A small protein binding L-threonylcarbamoyladenylate synthase from Spiroplasma faced a mixed chemical problem at this site. Exposed hydrocarbon lay among acidic and basic side chains, across helices, strands and loops. The binder had to cover greasy surface while repaying any polar group it deprived of water.

The target sequence, possibly a single domain, was: MTVVEPTEFSQIVDIIDAGSVVALPTDTIYGLVCKYDYESAIVQIYEMKKRPITKALQILVANWEQAKEIGIFDDHLVRYLEDQYATGHVTVIVKKQELLDKIKYWQQWDSVAIRVTKYPLVQKIIAAVGPLAATSCNISGQKPINDSSKINLPFLEYVVSGKISKPEESTIYDSVTKKIIRS

The starting 64-residue minibinder was: DDEEELERAFEKVISKSREFREEIKKNGKYSEKYNEEVSKLLNEVIEAFKKYKKKKGIKFDVDD

Predicted complex (target, then binder):
């Protein structure tokens, strides 16, 4: 397992762009991430986590404009989310845009879960490689790991060093049903 | 049953993905050919999941 310092931005970008899965810190908890359109990398996340295929990954984007390219938002929804939640701490479920149908993994659902990150490192990565498929860094059903020195997921080769001092999972808001799924 | 069919289809994808992980390690880069092979196997997962969702009434689930 290779540990990369968060200051090694170009190395992190090269690893992700090559199709690798990386564990890295975010606004909320440590994320297990890859390029959103690299289906072989997405499948490796499922293997690493022992995640059931019935549970979707989320997509991290850098801003609302990117969010609108992959999910359907109206003006009221964005204003509502910014009024009710700190950006970076809400994951919103929306109906997906047709763009996602070009990637077979995302065809499985009519919806997509999107989080606009405000974490500077992750924003820079997304600017370089595009949106990231993402989930928590843990075996499915176990507590998330937020200290890079404790991450030991099977087959995970790259970890950005760090420790989140006050980890807190995002709120999940379903805009289709208008329900909070997780708070 | 439909859950077993979904699990078998996904296991084929997992198995192929292991081969691609090893090739990325050897070559140090993304392989379009191997990603296309995973994509083709995902067709079986998609079809099996449609049956499973219909029978179980499963909604979109992203929570871990």
């Amino acid at each position: 397992m290779t540990v990369v310092e968060p200051t090694e931005f170009s190395q992190i970008v090269d690893i992700i762009d090559a199709g690798s899965v990386v564990a890295l810190p975010t606004d909320t908890i440590y994320g297990l991430v890859c390029k959103y359109d690299y289906e072989s990398a997405i499948v490796q996340i499922y293997e690493m986590k022992k995640r059931p295929i019935t549970k979707a990954l989320q997509i991290l984007v850098a801003n609302w404009e990117q969010a609108k390219e992959i999910g359907i938002f109206d003006d009221h929804l964005v204003r509502y989310l910014e009024d009710q939640y700190a950006t970076g701490h809400v994951t919103v479920i929306v109906k997906k845009q047709e763009l996602l149908d070009k990637i077979k993994y995302w065809q499985q659902w009519d919806s997509v879960a999107i989080r606009v990150t405000k974490y500077p490192l992750v924003q820079k990565i997304i600017a370089a490689v595009g949106p990231l498929a993402a989930t928590s860094c843990n075996i499915s059903g176990q507590k998330p790991i937020n200290d890079s020195s404790k991450i030991n997921l099977p087959f995970l080769e790259y970890v950005v060093s760090g420790k989140i001092s006050k980890p807190e999972e995002s709120t999940i808001y379903d805009s289709v049903t208008k329900k909070i799924i997780r708070s | 049953d439909d859950e077993e069919e979904l699990e078998r289809a996904f296991e084929k994808v997992i198995s192929k993905s292991r081969e691609f992980r090893e090739e990325i390690k050897k070559n140090g880069k993304y392989s379009e050919k191997y990603n296309e092979e995973v994509s083709k196997l995902l067709n079986e997962v998609i079809e099996a999941f449609k049956k499973y969702k219909k029978k179980k009434g499963i909604k979109f689930d992203v929570d871990d």

The structures and binding effects here were all computed estimates that would need experimental confirmation.

The binder began as the current lead, with two helices against the target and a tail, residues 60 to 64, reaching its strands and loops. A script chose several changes at a time, so each outcome belonged to the whole set.

## Mutant 1: both helices and the tail

F10Q+N35M+D64N appeared detrimental to predicted binding. In the first helix, Gln10 gained backbone hydrogen bonds but lost the phenyl ring's contact with target Tyr46. In the second, Met35 could not reproduce the hydrogen bonds from Asn35 to target Glu39 and Ser40. Neutral Asn64 gave up salt bridges to target Lys49 and Arg51, while finding a hydrogen bond to Glu169.

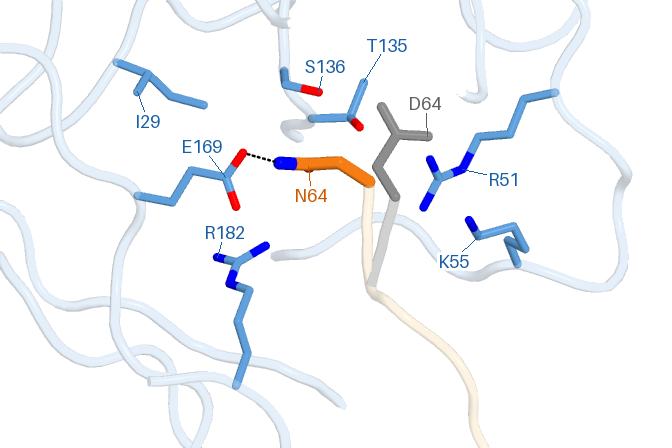
D64N near target Arg51, Ser136 and Glu169, with the old side chain gray, the new one orange and target residues blue. Here and below, any dashes link polar atoms that lie close in one sampled model; a bond that most other predictions lack is treated as absent in the text.

## Mutant 2: larger hydrophobic groups

V13L+I14F+D61L, set against the current lead, was a weaker binder in the predictions. The enlarged first-helix residues reached no new partners, while the binder lost contacts from Leu6, Phe10 and Ser17, perhaps because extra bulk disturbed the helix's seating. Leu61 kept its backbone pairing with target Ala56 but could not form a salt bridge to Lys55.

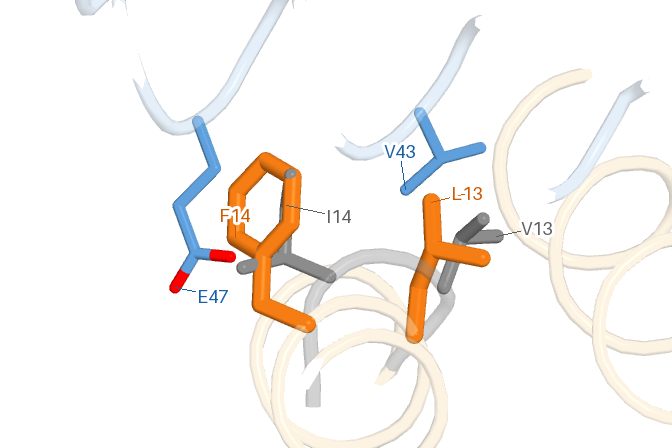
I14F+V13L beside target Val43 and Glu47.

## Mutant 3: moving aromatic rings

R18F+L42F+F60L+D61N was predicted to associate less readily than the current lead. Phe18 abandoned the salt bridge to target Glu47, and Asn61 the one to Lys55. In the tail, the smaller Leu60 no longer reached target Ala56 or Ala113. Phe42 spread onto target Val43 and Lys104, evidently without making up the difference.

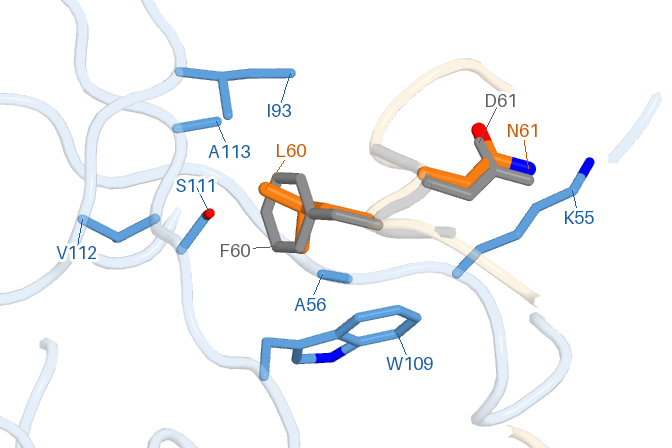
F60L+D61N among target Lys55, Ala56, Ile93 and Trp109.

## Mutant 4: amides and a longer acid

Under F10I+R18N+L42Q+D63E, modelled binding was impaired. Ile10 lost target Tyr46, and Asn18 reduced the salt bridge with target Glu47 to a hydrogen bond. Gln42 hydrogen-bonded to target Glu39 but left Tyr105, while Glu63 lost the ion pair with target Arg182. Neutral hydrogen bonds, which compete with water, were probably poor compensation.

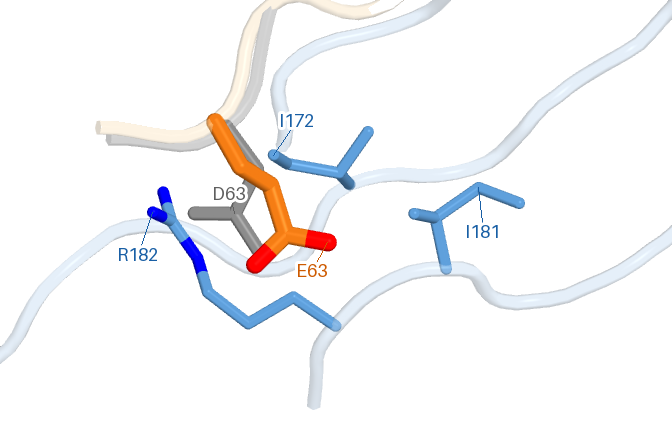
D63E near target Ile172, Ile181 and Arg182.

## Mutant 5: same charges, different shapes

V13M+R21K+D63E was expected to bind less tightly than the current lead. Met13 still touched target Val43. Lys21 hydrogen-bonded to the backbone of target Phe155, but dropped arginine's salt bridge to Glu47, and Glu63 again missed target Arg182. Conserving a charge had not conserved its partner, since reach and geometry also changed.

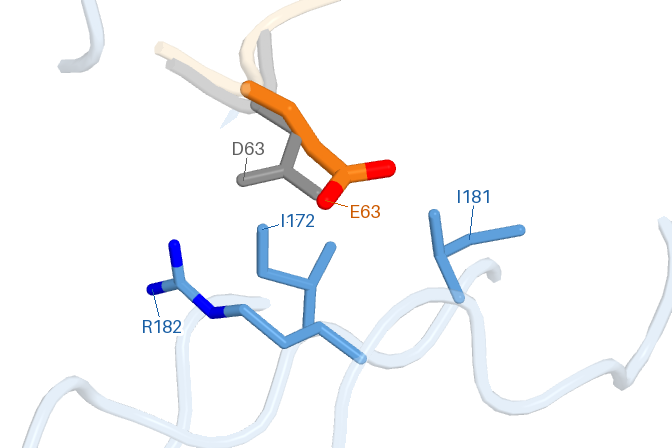
D63E with target Ile172, Ile181 and Arg182.

## Mutant 6: a charge reversal

K25F+I46L+D61R appeared inconsequential for predicted binding, and was not kept. Phe25 lost the salt bridge to target Glu157, and Leu46 moved from target Lys104 to Gln107 and Gln108. Arg61 put positive charge beside target Lys55 but retained the backbone pairing with Ala56. The lost salt bridges were perhaps dispensable, or offset elsewhere.

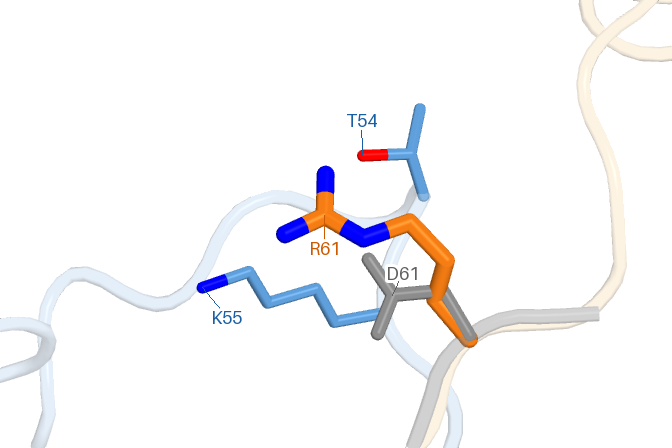
D61R beside target Thr54 and Lys55.

## Mutant 7: loop, helix and tail

Y30F+N35D+V62I was a far stronger predicted binder than the current lead. In the loop between the helices, Phe30 shed a hydroxyl and added nonpolar contact with target Ala18, while binder Phe20 and Ile24 settled against target Gly19 and Ala18, respectively.

Asp35 kept the hydrogen bonds to target Glu39 and Ser40. A carboxylate suits the exposed backbone amides where a helix begins, which may have outweighed repulsion from Glu39. Ile62 traded target Leu57 and Gln58 for Ala56, still touching Ala113 and Ile172. No change could be credited alone, and all three were carried forward in the current lead.

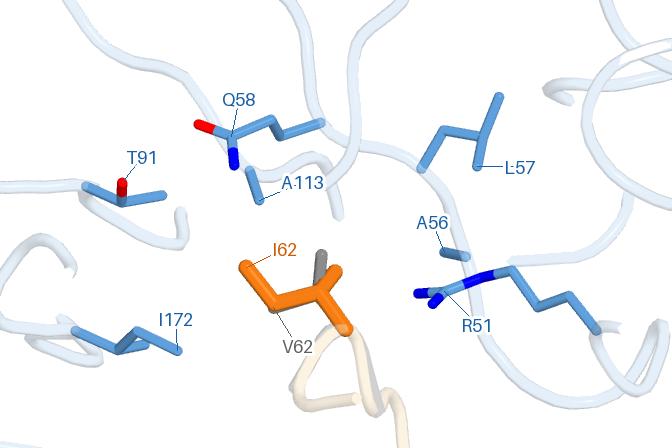
V62I among target Ala56, Leu57, Ala113 and Ile172.

## Mutant 8: modest polar swaps

R21K+D35N+N43H was computed to associate less readily than the current lead. Lys21 again lost the salt bridge to target Glu47. Asn35 held the target's backbone but no longer the Ser40 side chain, and His43 touched target Lys104 just as asparagine had. Either lost interaction might have contributed.

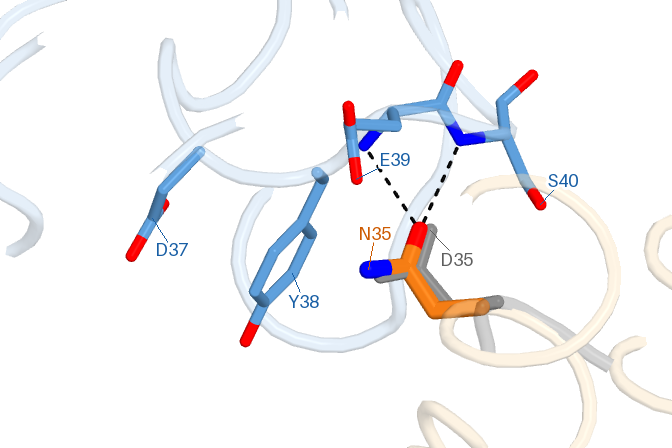
D35N beside target Tyr38, Glu39 and Ser40.

## Mutant 9: two reversions and a ring

Under F30Y+D35N+I62F, predicted binding was severely impaired. Tyr30 and Asn35 preserved their local contacts, although binder Phe20 and Ile24 left target Gly19 and Ala18. Phe62 reached target Leu57, Gln58 and Thr91 but lost its backbone hydrogen bond to Arg51. The ring may have displaced the tail, though the reversions could also have been costly.

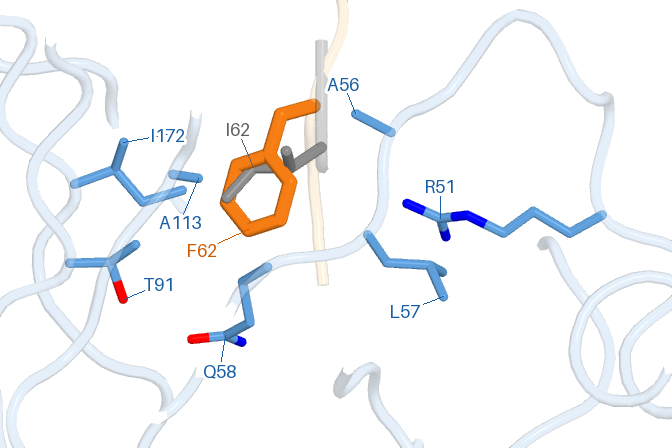
I62F among target Arg51, Leu57, Gln58 and Thr91.

## Mutant 10: exchanging polarity

F10Y+K29F+D35I+I62H was expected to bind far less tightly than the current lead. Tyr10 gained a hydrogen bond to the backbone of target Arg51 but lost Val43, and Phe29 found no lasting partner. Ile35 had no polar group to grip the start of the target helix. His62 retained only target Ala113, suggesting that a polar ring fitted that nonpolar recess poorly.

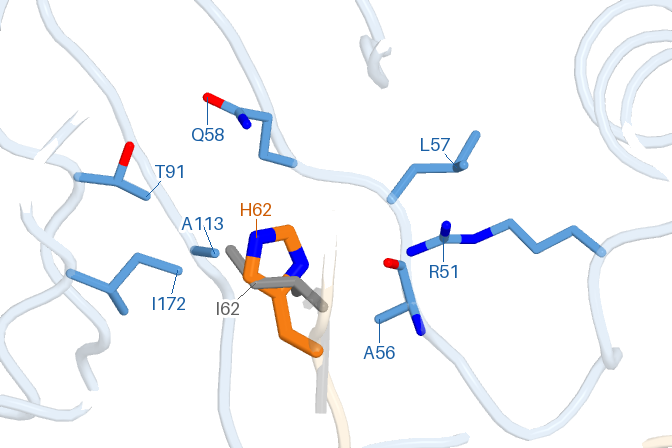
I62H near target Ala56, Ala113 and Ile172.

## Mutant 11: first helix and connecting loop

F10V+K25Y+K29V+F30R appeared highly detrimental to predicted binding. The short Val10 kept target Ile53 but lost Val43 and Tyr46. Tyr25 forfeited the salt bridge to target Glu157, and Val29 made no stable contact. Arg30 formed side-chain hydrogen bonds but lost the backbone pairing and nonpolar contact with target Ala18. The binder had plausibly loosened at both ends of its first helix.

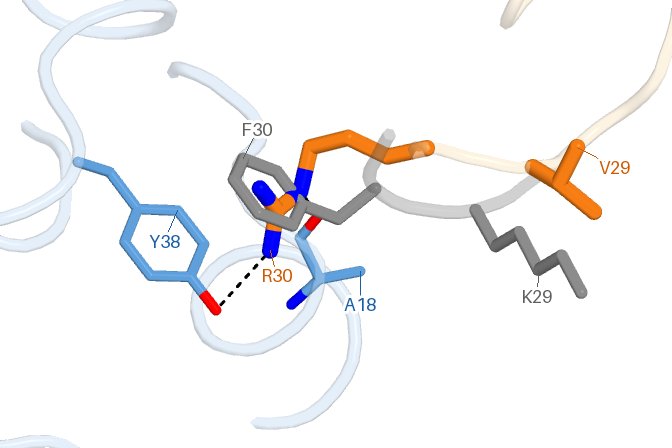
F30R+K29V near target Ala18 and Tyr38, with the old binder laid onto the new pose.

## Mutant 12: another acid in the tail

F30Y+V38L+K53R+I62D was a far weaker modelled binder than the current lead. The pose shifted, and Tyr30 and Leu38 lost steady contact with the target. Arg53 gained a salt bridge to target Asp110. Asp62 paired with target Lys55 and vacated the recess by Ala56, Ala113 and Ile172, as might be expected of a charge that is costly to bury.

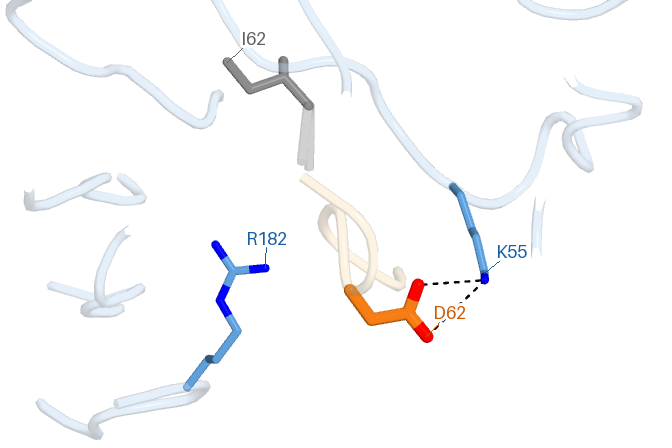
I62D near target Lys55 and Arg182, with the old binder laid onto the new pose.

## Mutant 13: rings in place of charges

R21W+F60L+D61H+D63Y was predicted to associate much less readily than the current lead. Trp21 kept target Gln44 but lost Glu47 and Phe155, and Leu60 again fell short of target Ala113. His61 and Tyr63 replaced salt bridges to target Lys55 and Arg182 with packing contacts. The added rings apparently did not repay these losses.

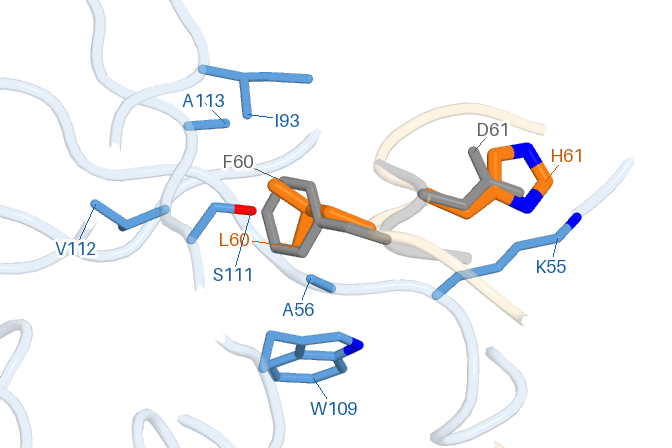
F60L+D61H among target Lys55, Ala56, Trp109 and Ala113.

## Mutant 14: an indole in the tail

Under R21K+K25E+F60W, computed binding was impaired. Lys21 switched its salt bridge from target Glu47 to Glu157, where the binder's new Glu25 introduced repulsion. Trp60 lost target Ala113, and backbone hydrogen bonds from binder residues 61 to 63 were disrupted. As both leucine and tryptophan missed Ala113, shape seemed to matter here beyond hydrophobicity.

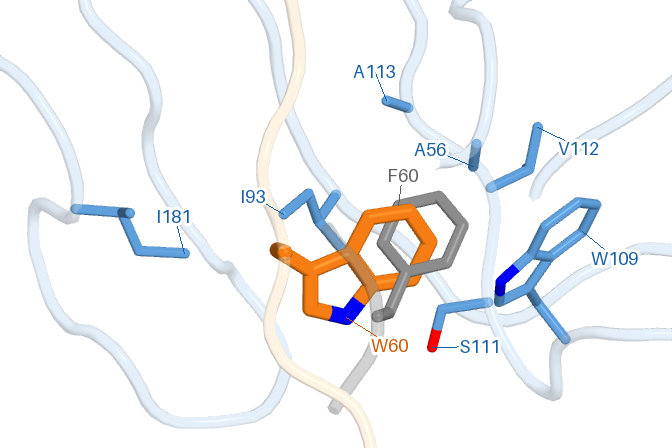
F60W among target Ile93, Trp109 and Ala113, with the old binder laid onto the new pose.

## Mutant 15: around the connecting loop

K29L+F30M+D35W was expected to bind far less tightly than the current lead. Neither Leu29 nor Met30 held the target steadily, so the backbone pairing with target Ala18 disappeared. Trp35 leaned on target Tyr38 but surrendered the hydrogen bonds to Glu39 and Ser40. Like methionine and isoleucine before it, it seemed unable to replace a short polar side chain.

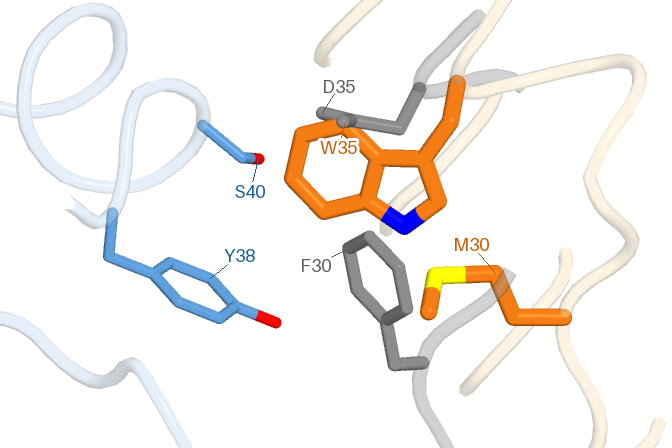
D35W+F30M near target Tyr38 and Ser40, with the old binder laid onto the new pose.

## Mutant 16: tyrosines and a glutamate

R21Y+F30Y+I62E appeared strongly detrimental to predicted binding. Tyr21 hydrogen-bonded to target Glu157 but lost Glu47, and Tyr30 stayed against target Ala18 without the backbone pairing. Glu62 left the nonpolar recess for target Arg182, while binder Asp61 lost its pairing with target Ala56. An acid at position 62 again seemed to pull the tail out of place.

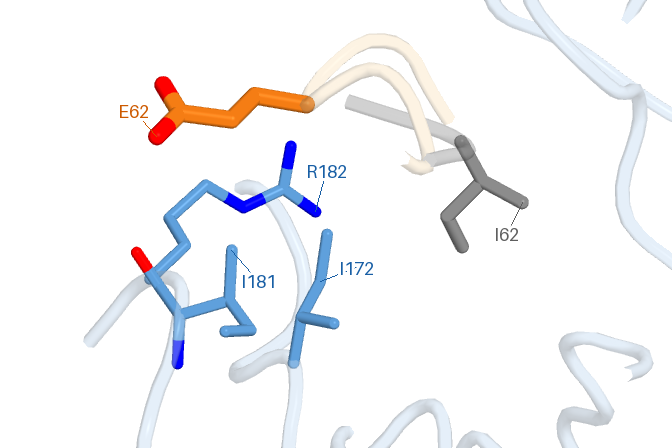
I62E near target Ile172, Ile181 and Arg182.

## Mutant 17: alanines and altered charges

S17A+F20A+E47K+D64N was a stronger predicted binder than the current lead, and all four changes were kept. Ala17 retained target Val43, Ala20 gave up most of the ring's contact with target Gly19 and Ser40, and binder Lys47 had no steady partner, like the glutamate before it. Asn64 exchanged salt bridges to target Lys49 and Arg51 for hydrogen bonds to Glu169 and the Gly141 backbone.

The contacts did not clearly explain the gain. Alanine favors helices, and a less acidic tail might suit the vicinity of target Glu169, but D64N had also occurred in the first mutant, with its lower predicted affinity.

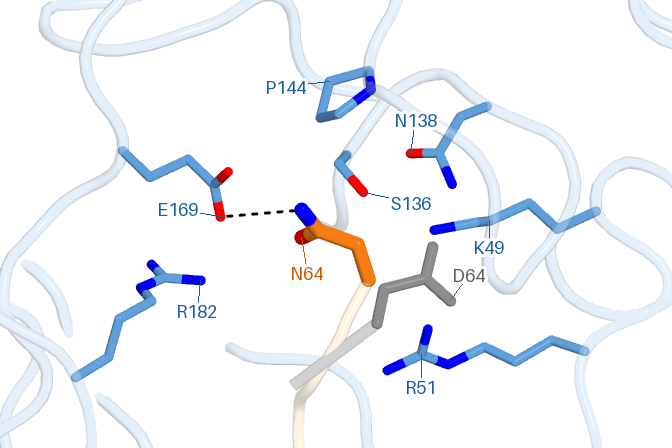
D64N among target Lys49, Arg51, Ser136, Asn138 and Glu169.

## The resulting design

The best design overall carried S17A+F20A+Y30F+N35D+E47K+V62I+D64N. It was predicted to bind far better than the start, with a confidently modelled interface.

Its sequence was: DDEEELERAFEKVISKAREAREEIKKNGKFSEKYDEEVSKLLNEVIKAFKKYKKKKGIKFDIDN

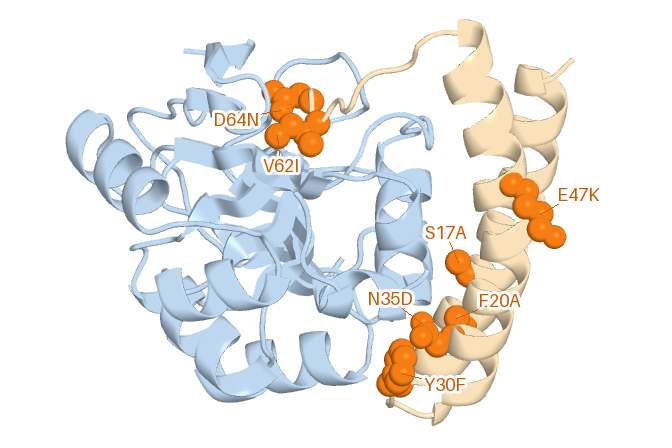
The whole final complex, with the target pale blue, the binder pale orange and side chains differing from the start as orange spheres.

Within the limits of grouped changes, the predictions favored a tail with Phe60 among target Ile93, Trp109 and Ala113, and a branched aliphatic residue, isoleucine in the best design, at position 62. They favored Phe30 against target Ala18 and Tyr38, and a short hydrogen-bond acceptor such as Asp35 at the start of the target helix bearing Glu39 and Ser40. Along the binder's first helix, they favored Phe10 over target Val43, Tyr46 and Ile53, with Arg18 and Arg21 engaging target Glu47.

The predictions disfavored rings or acids at binder position 62, hydrophobic residues at 35, replacements for Phe60 or Arg21, and changes that broke backbone pairing with target Ala18 or Ala56. Salt bridges from binder positions 25, 61 and 64 looked negotiable, whereas well-fitted nonpolar side chains and an intact backbone pairing marked the designs predicted to bind best.